Client: The target is a dinitrogenase iron-molybdenum cofactor biosynthesis domain-containing protein from Chromatiaceae.

Target sequence: MLHPNQFQVMEAWVAFQLNPVPIQTDLDGAFNAFALMDAASCFLLSSAFIATGQGEMMDAEARHVLEEAWSHKQAWPQKLIISVGHHASRLVAESSKLGIDVIEVPEDALQPLIQEARDSFAAHFAAGRLH

Starting minibinder: MIDITPEELLEKVLEKLKEYKIDEIYDVLINPDIEVIHESLQQKESGVSLSLYMVDKKGNEYLFTALLGLKGTIIVMLTSDVEGKQPIYATELN

Modelled complex:
């Protein structure tokens, strides 16, 4: 189990999906909400909506998300943490080019870091117009 | 079909955010630095996205993300860091 108090600010980022089920829209099909979070503060540093048919961020999207997160403190983290089974190969490749250590962990190990964000998203977006 | 300007997208989003009474970011969003907005736009296969990191006059931090889908869907998300609380607001706009 990974907890925020195990990290210094900007030591590690976590990449995860916020939405428990696809975000259905009337006109444009379904999307997933992707987030990049500072492990110590649990603040979302960057995010993106990705069409489910696309599967993962493309190279340009991954670079944009990483650069936006970088802009908060003008620093890269030592580590990027993702769950096994989270399909983010282009994000992993772009992170590795920057010298960031990519670490895969079981989904259950991430829950202390990401559960509040997922609960907040579900509570507020579930009140929106998910179909 | 991706012919909305950054200003038009932001305007639609601001109207919706008023329903959630997120007043602290209003001054930042109503007079955006146009160059920052243009640099934050991303063309995607699924549409056009805009992402902004913002700090209000009190020092509160916000991350705003919007997507305009190819057929006109608008999805927005606002992450706030206010008084140690980090709520996430997200909605589809019509």
């Amino acid at each position: 189990m990974l907890h925020p108090n195990q990290f210094q600010v900007m030591e590690a980022w976590v990449a995860f999906q916020l939405n428990p089920v696809p975000i259905q829209t009337d006109l444009d099909g379904a999307f997933n909400a992707f987030a990049l979070m500072d492990a110590a503060s649990c603040f979302l540093l960057s995010s993106a909506f990705i069409a489910t048919g696309q599967g993962e961020m493309m190279d340009a999207e991954a670079r944009h998300v990483l650069e936006e997160a970088w802009s908060h403190k003008q620093a890269w983290p030592q580590k990027l943490i993702i769950s096994v089974g989270h399909h983010a190969s282009r994000l992993v490749a772009e992170s590795s080019k920057l010298g960031i250590d990519v670490i895969e962990v079981p989904e259950d190990a991430l829950q202390p870091l990401i559960q509040e964000a997922r609960d907040s998203f579900a509570a507020h977006f579930a009140a929106g117009r998910l179909h | 079909m991706i012919d909305i300007t950054p200003e038009e997208l932001l305007e639609k989003v601001l109207e919706k955010l008023k329903e959630y009474k997120i007043d602290e970011i209003y001054d930042v969003l109503i007079n955006p630095d146009i160059e920052v907005i243009h640099e934050s736009l991303q063309q995607k296969e699924s549409g056009v996205s805009l992402s902004l990191y913002m700090v209000d006059k009190k020092g509160n931090e916000y991350l705003f993300t919007a997507l305009l889908g190819l057929k006109g869907t608008i999805i927005v998300m606002l992450t706030s860091d206010v008084e140690g609380k980090q709520p996430i607001y997200a909605t589809e706009l019509n």

Consultant: All structures and binding changes discussed here are computational predictions, not experimental observations.

Client: Binder E61, on strand 3, rests against target F43. Would E61L strengthen the binder's grip?

Consultant: No, it greatly weakens the predicted grip. Leucine still meets F43, but the binder shifts, and its Q42 loses contact with target E61 and H64. The glutamate may help set the binder's orientation. The starting design remains the reference.

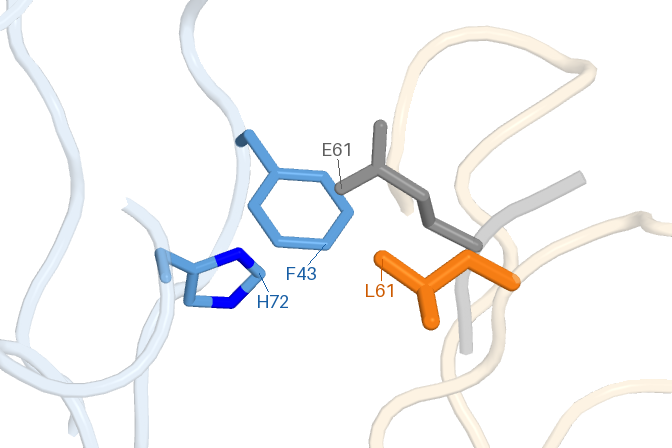
E61L beside target F43 and H72, with the old side chain gray, the new one orange and target residues blue. Only one of the repeated predictions is pictured each time, with dashes for its possible hydrogen bonds; some don't hold up in repeat predictions, and the text doesn't count them.

Client: Binder L63, on strand 3, touches target L44, L45 and S46; I75, on strand 4, touches target T25, F31 and F49. Choose one label for L63S/I75L: beneficial, detrimental or neutral.

Consultant: Beneficial, by a large predicted margin. S63 only grazes the target, while L75 keeps the isoleucine's partners. Binder S40 and N94 gain hydrogen bonds to target H64 and D26, respectively. A smaller residue at 63 and different branching at 75 may let the strands settle better, though neither swap can be credited alone. This variant becomes the reference.

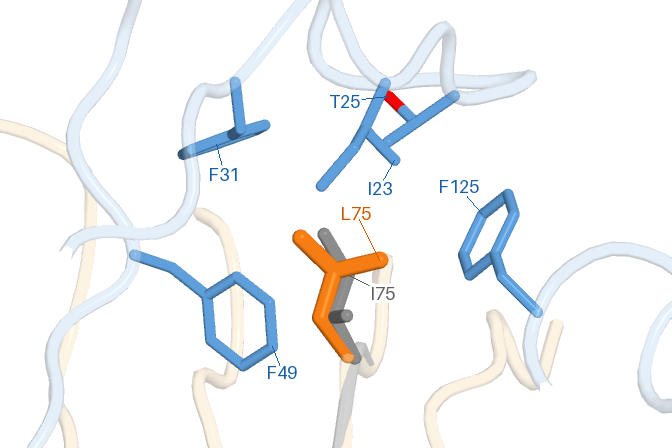
I75L among target I23, T25, F31, F49 and F125.

Client: Binder Y89, on strand 5, lies against target H124. What is your verdict on Y89F: a help, a hindrance or neither?

Consultant: A hindrance, as modelled. Without its hydroxyl, the ring hardly reaches H124, and the hydrogen bonds from binder S40 and N94 disappear. The cost may come from this looser fit, since the hydroxyl has no evident bond to the target.

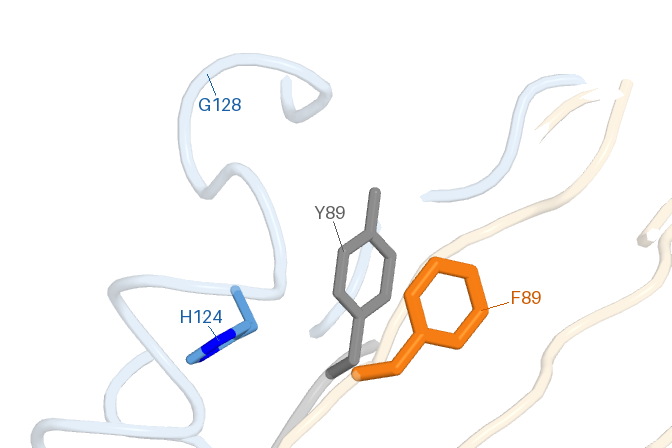
Y89F with target H124 and G128.

Client: In the reference, binder I88 on strand 5 hydrogen-bonds through its backbone to target H124. Tell me if I88F compromises binding.

Consultant: Yes, predicted binding is compromised. F88 loses that bond and only brushes H124, although binder Y53 and S63 gain contacts. Isoleucine's branched shape suits strands, so it may hold this backbone in place better.

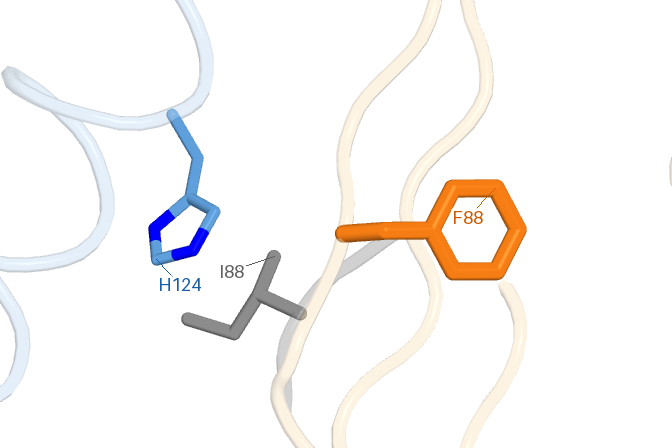
I88F near target H124, with the old binder laid onto the new pose.

Client: Binder L75 sits against target T25, F31 and F49. Binder A90, on strand 5, touches target F121 and F125 and shares a backbone hydrogen bond with F125. What consequence does L75A/A90L have?

Consultant: Predicted binding becomes much weaker. The binder shifts, A75 scarcely reaches F49, and L90 has no stable partner. One swap plausibly leaves a gap while the other crowds a tight spot, but this variant cannot separate them.

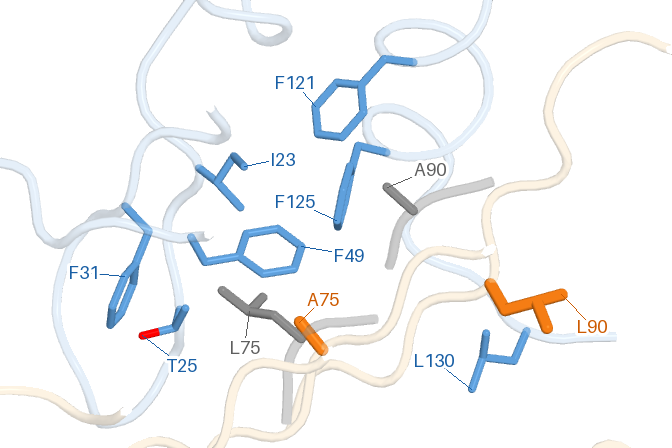
L75A/A90L with target I23, T25, F31, F49, F121, F125 and L130.

Client: The binder's loop residue K71 touches target L27 and D28, and both it and G72, on strand 4, bond to D28 through their backbones. K71D/G72Q: good idea or bad idea?

Consultant: Bad idea; computed binding drops sharply. Both backbone bonds vanish, D71 disengages and Q72 merely skims L27 and D28. Aspartate may repel D28, and replacing the flexible glycine may distort the turn.

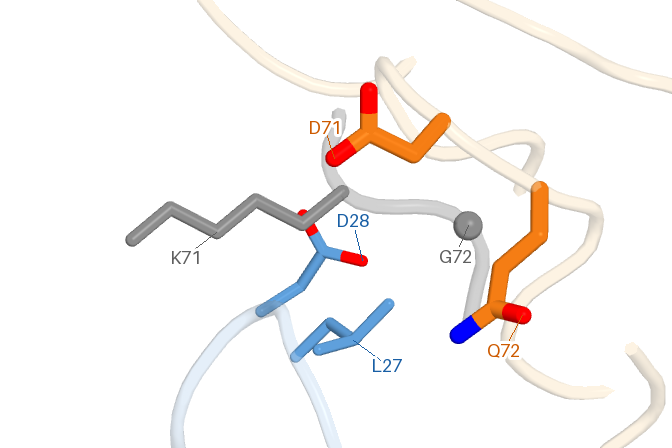
K71D/G72Q beside target L27 and D28.

Client: Binder D81, on strand 4, touches target F43, and binder A90 lies against target F121 and F125. Would D81Y/A90L strengthen the grip?

Consultant: No, the modelled grip is far weaker. Y81 keeps the F43 contact, but L90 again loses the alanine's partners. That suggests too little room for leucine beside the target's rings, although D81Y could contribute.

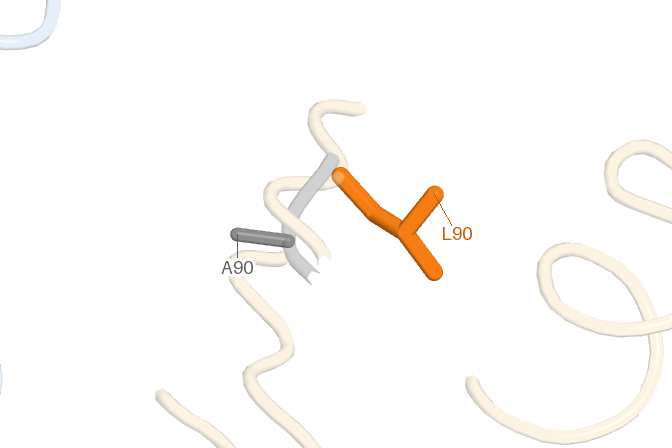
A90L, with the old binder laid onto the new pose and no target residue close enough to draw.

Client: Take binder L75 alone, with its contacts to target T25, F31 and F49. Is L75A beneficial, detrimental or neutral?

Consultant: Detrimental, and heavily so in the prediction. Alanine retains only F49. Binder S49 picks up target A48 and F49, while binder S40 and Q42 lose hydrogen bonds. This largely hydrophobic patch seems to need more bulk than a methyl group supplies.

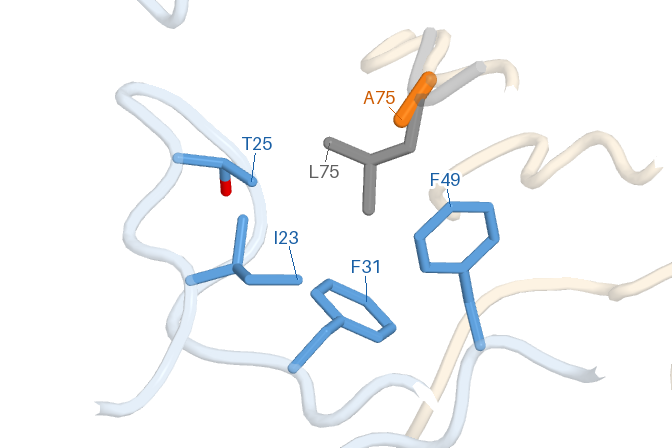
L75A among target I23, T25, F31 and F49.

Client: Binder L70, in a loop, bonds through its backbone to target D28; binder T79, on strand 4, touches target L44. Your verdict on L70Y/T79D: help, hindrance or neither?

Consultant: A predicted hindrance. Y70 keeps the backbone bond, and D79 contacts target F43 and L44, bonding to the latter's backbone. However, binder S40 and Q42 lose their bonds. Placing a charge among hydrophobic residues may cost more than the new bond repays, but the tyrosine's share is unknown.

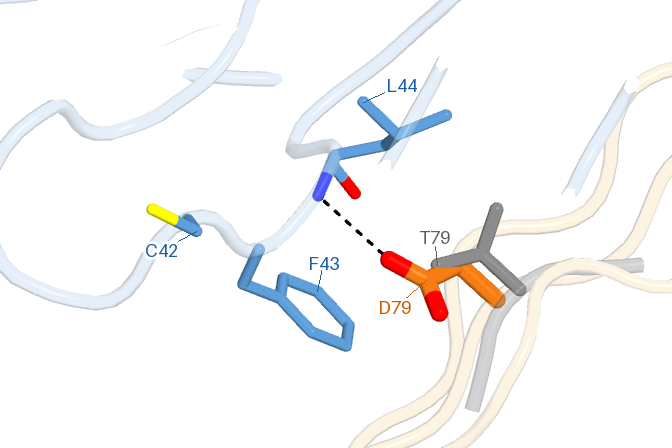
T79D with target C42, F43 and L44.

Client: The binder's loop residue K44 forms a salt bridge with target E61 and bonds to the backbone of target F49. Binder L75 covers target T25, F31 and F49. Tell me if K44V/L75A compromises binding.

Consultant: Yes, it is expected to. Valine makes neither of the lysine's polar links, and A75 has only a faint contact with F49. Yet the decline is milder than with L75A alone, so this variant does not establish that K44 is essential.

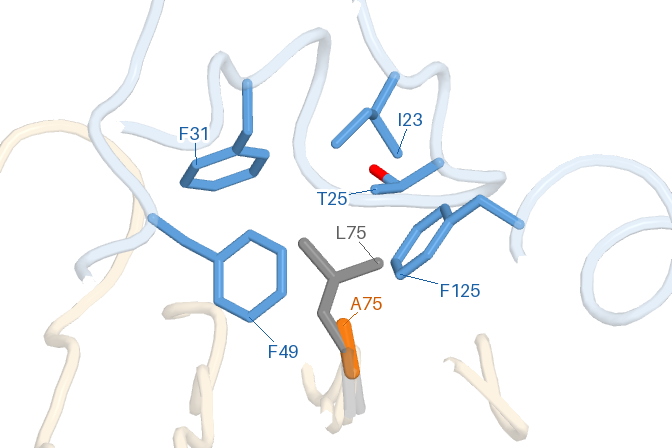
L75A with target I23, T25, F31, F49 and F125.

Client: Binder S46, in a loop, leans on target F31. What consequence does S46E have?

Consultant: Computed binding becomes far weaker. E46 finds no lasting partner, and nearby binder residues S40, Q42 and K44 lose contacts. The longer, charged side chain probably fits poorly beside the aromatic ring and unsettles this stretch.

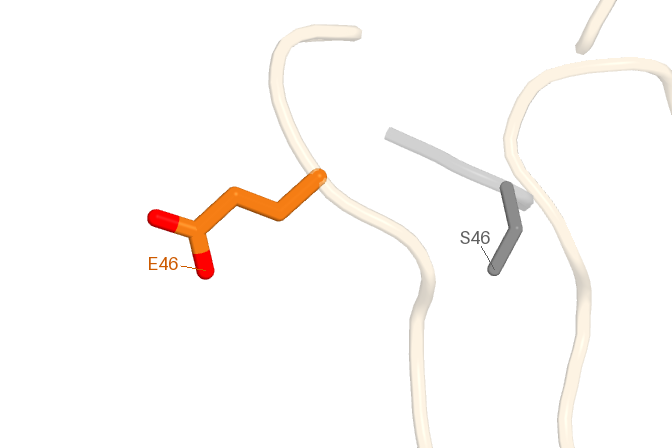
S46E, with the old binder superimposed on the new pose and no target residue near enough to show.

Client: Binder E61 touches target F43, while binder V76, on strand 4, just grazes target F49. E61D/V76L: good idea or bad idea?

Consultant: Bad idea; predicted affinity falls steeply. The binder shifts, and neither new residue keeps a target contact. Aspartate may be too short to reach F43, though the larger leucine could also disturb the fit.

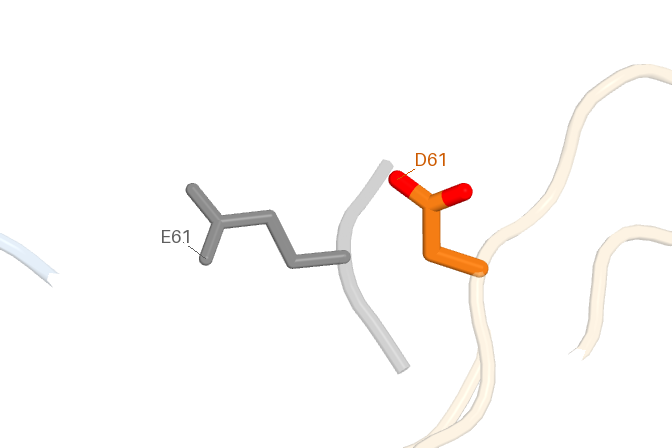
E61D, with the old binder laid onto the new pose and no target residue within drawing range.

Client: Binder K85, in a loop, has only a glancing contact with target E116. Would K85L strengthen the grip?

Consultant: No, it weakens the modelled grip considerably. L85 has no stable contact, and binder S40 and Q42 lose their hydrogen bonds. Lost attraction to E116 might contribute, but so slight a contact does not explain so large an effect.

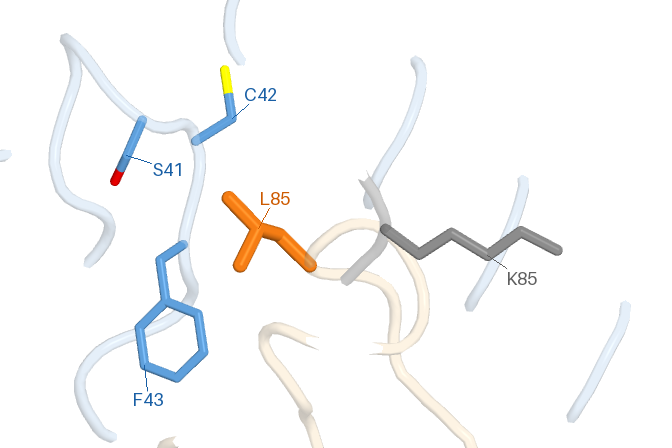
K85L with target S41, C42 and F43, the old binder overlaid on the new pose.

Client: Return to binder E61, against target F43. Choose one label for E61D alone: beneficial, detrimental or neutral.

Consultant: Detrimental, with a large predicted loss even without V76L. D61 no longer holds F43. Leucine keeps the contact without the charge, aspartate keeps the charge without the contact, and both fare badly, so the position appears to need glutamate's reach and polarity together.

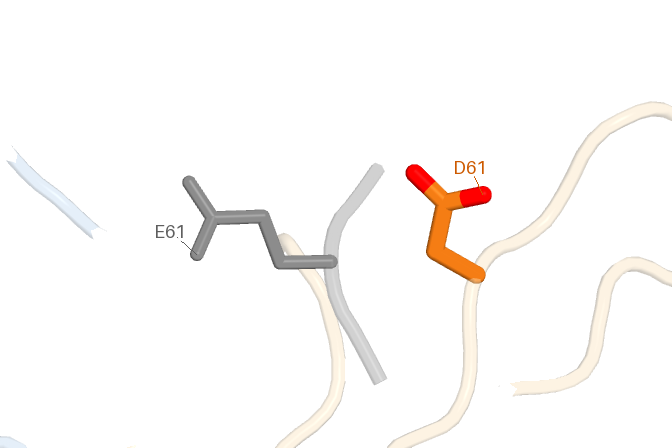
E61D alone, with the old binder overlaid on the new pose and no target residue close enough to draw.

Client: Binder I88 has its backbone bond to target H124, and the binder's last residue, N94, touches and hydrogen-bonds to target D26. Is I88E/N94D a help, a hindrance or neither?

Consultant: A major hindrance in the prediction. The binder shifts, E88 disengages and D94 only skims target L27. Binder P87 takes over the bond to H124, but binder A90 loses target F121. Repulsion from D26 and a charge near the target's hydrophobic surface are both plausible causes.

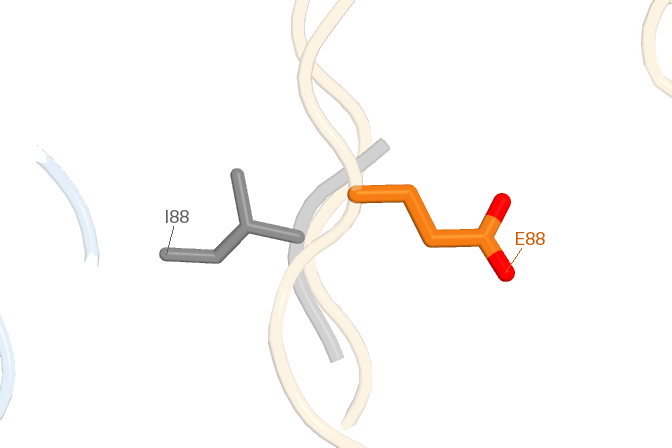
I88E, with the old binder laid onto the new pose and no target residue near enough to show.

Client: Binder Y20, on helix 1, has no consistent target contact. Tell me if Y20K compromises binding.

Consultant: It doesn't; it strengthens predicted binding. K20 only brushes target H131. Elsewhere, binder H38 bonds to target E68, binder Q86 bonds to the backbone of target S41, and binder M77 reaches target S47, while binder S46, E92 and N94 lose contacts. The benefit seems indirect, as the lysine's own contact does not explain it. This variant becomes the reference.

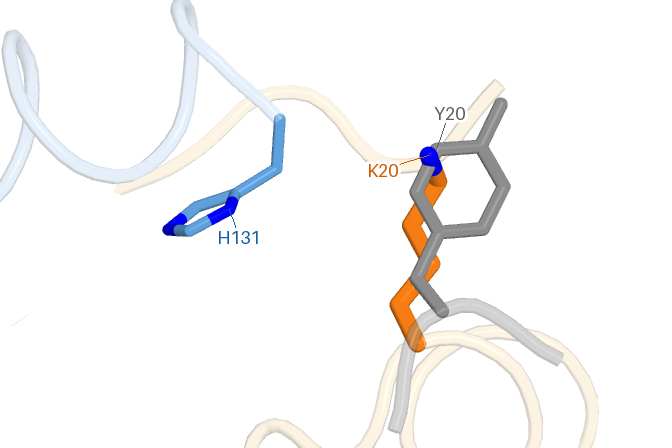
Y20K near target H131.

Client: Binder T91, on strand 5, lightly touches target F125, G128 and R129. What consequence does T91A have?

Consultant: Essentially none; computed binding is about the same. Alanine gives up those marginal contacts, suggesting they contribute little. The swap is not carried forward.

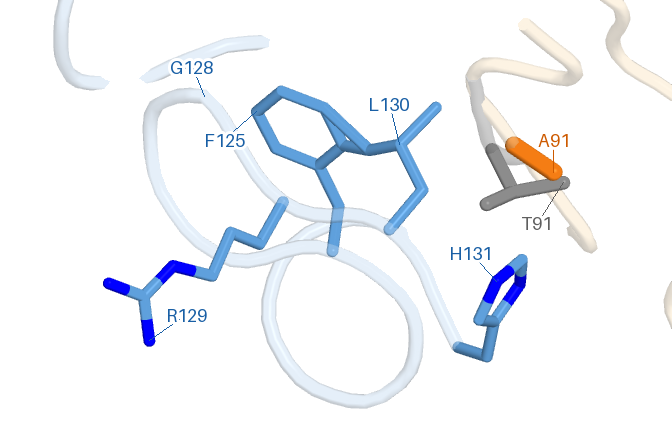
T91A with target F125, G128, R129, L130 and H131.

Client: Binder D81 rests on target F43, and binder Y89 on target H124. D81L/Y89F: good idea or bad idea?

Consultant: Neither, really. Predicted binding holds steady, and the reference stays. Both new residues keep those partners. F89 holds H124 here, unlike in the earlier Y89F variant, which may explain why it is tolerated. Either D81L or the presence of K20 could account for the difference.

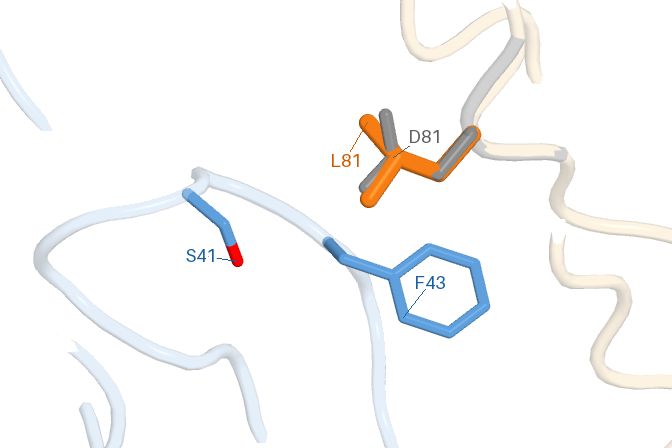
D81L beside target S41 and F43.

Client: Which design comes out best overall?

Consultant: The one carrying Y20K/L63S/I75L, which has a confidently modelled interface and is predicted to bind far better than the start.

Its sequence: MIDITPEELLEKVLEKLKEKKIDEIYDVLINPDIEVIHESLQQKESGVSLSLYMVDKKGNEYSFTALLGLKGTILVMLTSDVEGKQPIYATELN

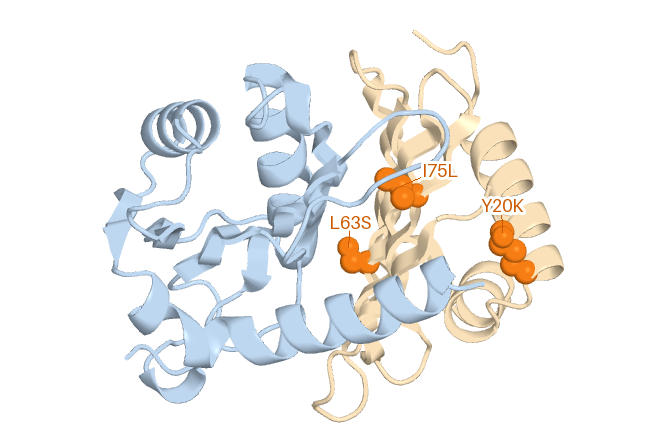
The whole final complex, with the target pale blue, the binder pale orange and side chains that differ from the start as orange spheres.

Client: What does this target want from a binder?

Consultant: The predictions favor strands bearing well-sized hydrophobic side chains. Binder L67 and L75 cover target F31 and F49, while binder M77 and I88 reach target F121. Leucine suits position 75, paired with a small serine at 63 that bonds to the backbone of target L45. Position 88 does best with isoleucine, 89 appears to need a ring against target H124, and 90 probably needs to stay small.

Around that center, they favor polar anchors. The backbone of binder residues 70 to 73 holds target D28, and binder H38, S40, Q42 and K44 engage the target helix spanning A60 to E68. Glutamate is preferred at binder position 61, serine at 46, and lysine at 20 and 85, although the lysines' contacts do not show why.

They argue against shrinking binder L75, shortening or neutralizing binder E61, and enlarging I88 or, less certainly, A90. New acidic residues at binder positions 46, 71, 79, 88 and 94 all accompany weaker predicted binding, though only S46E shows that on its own.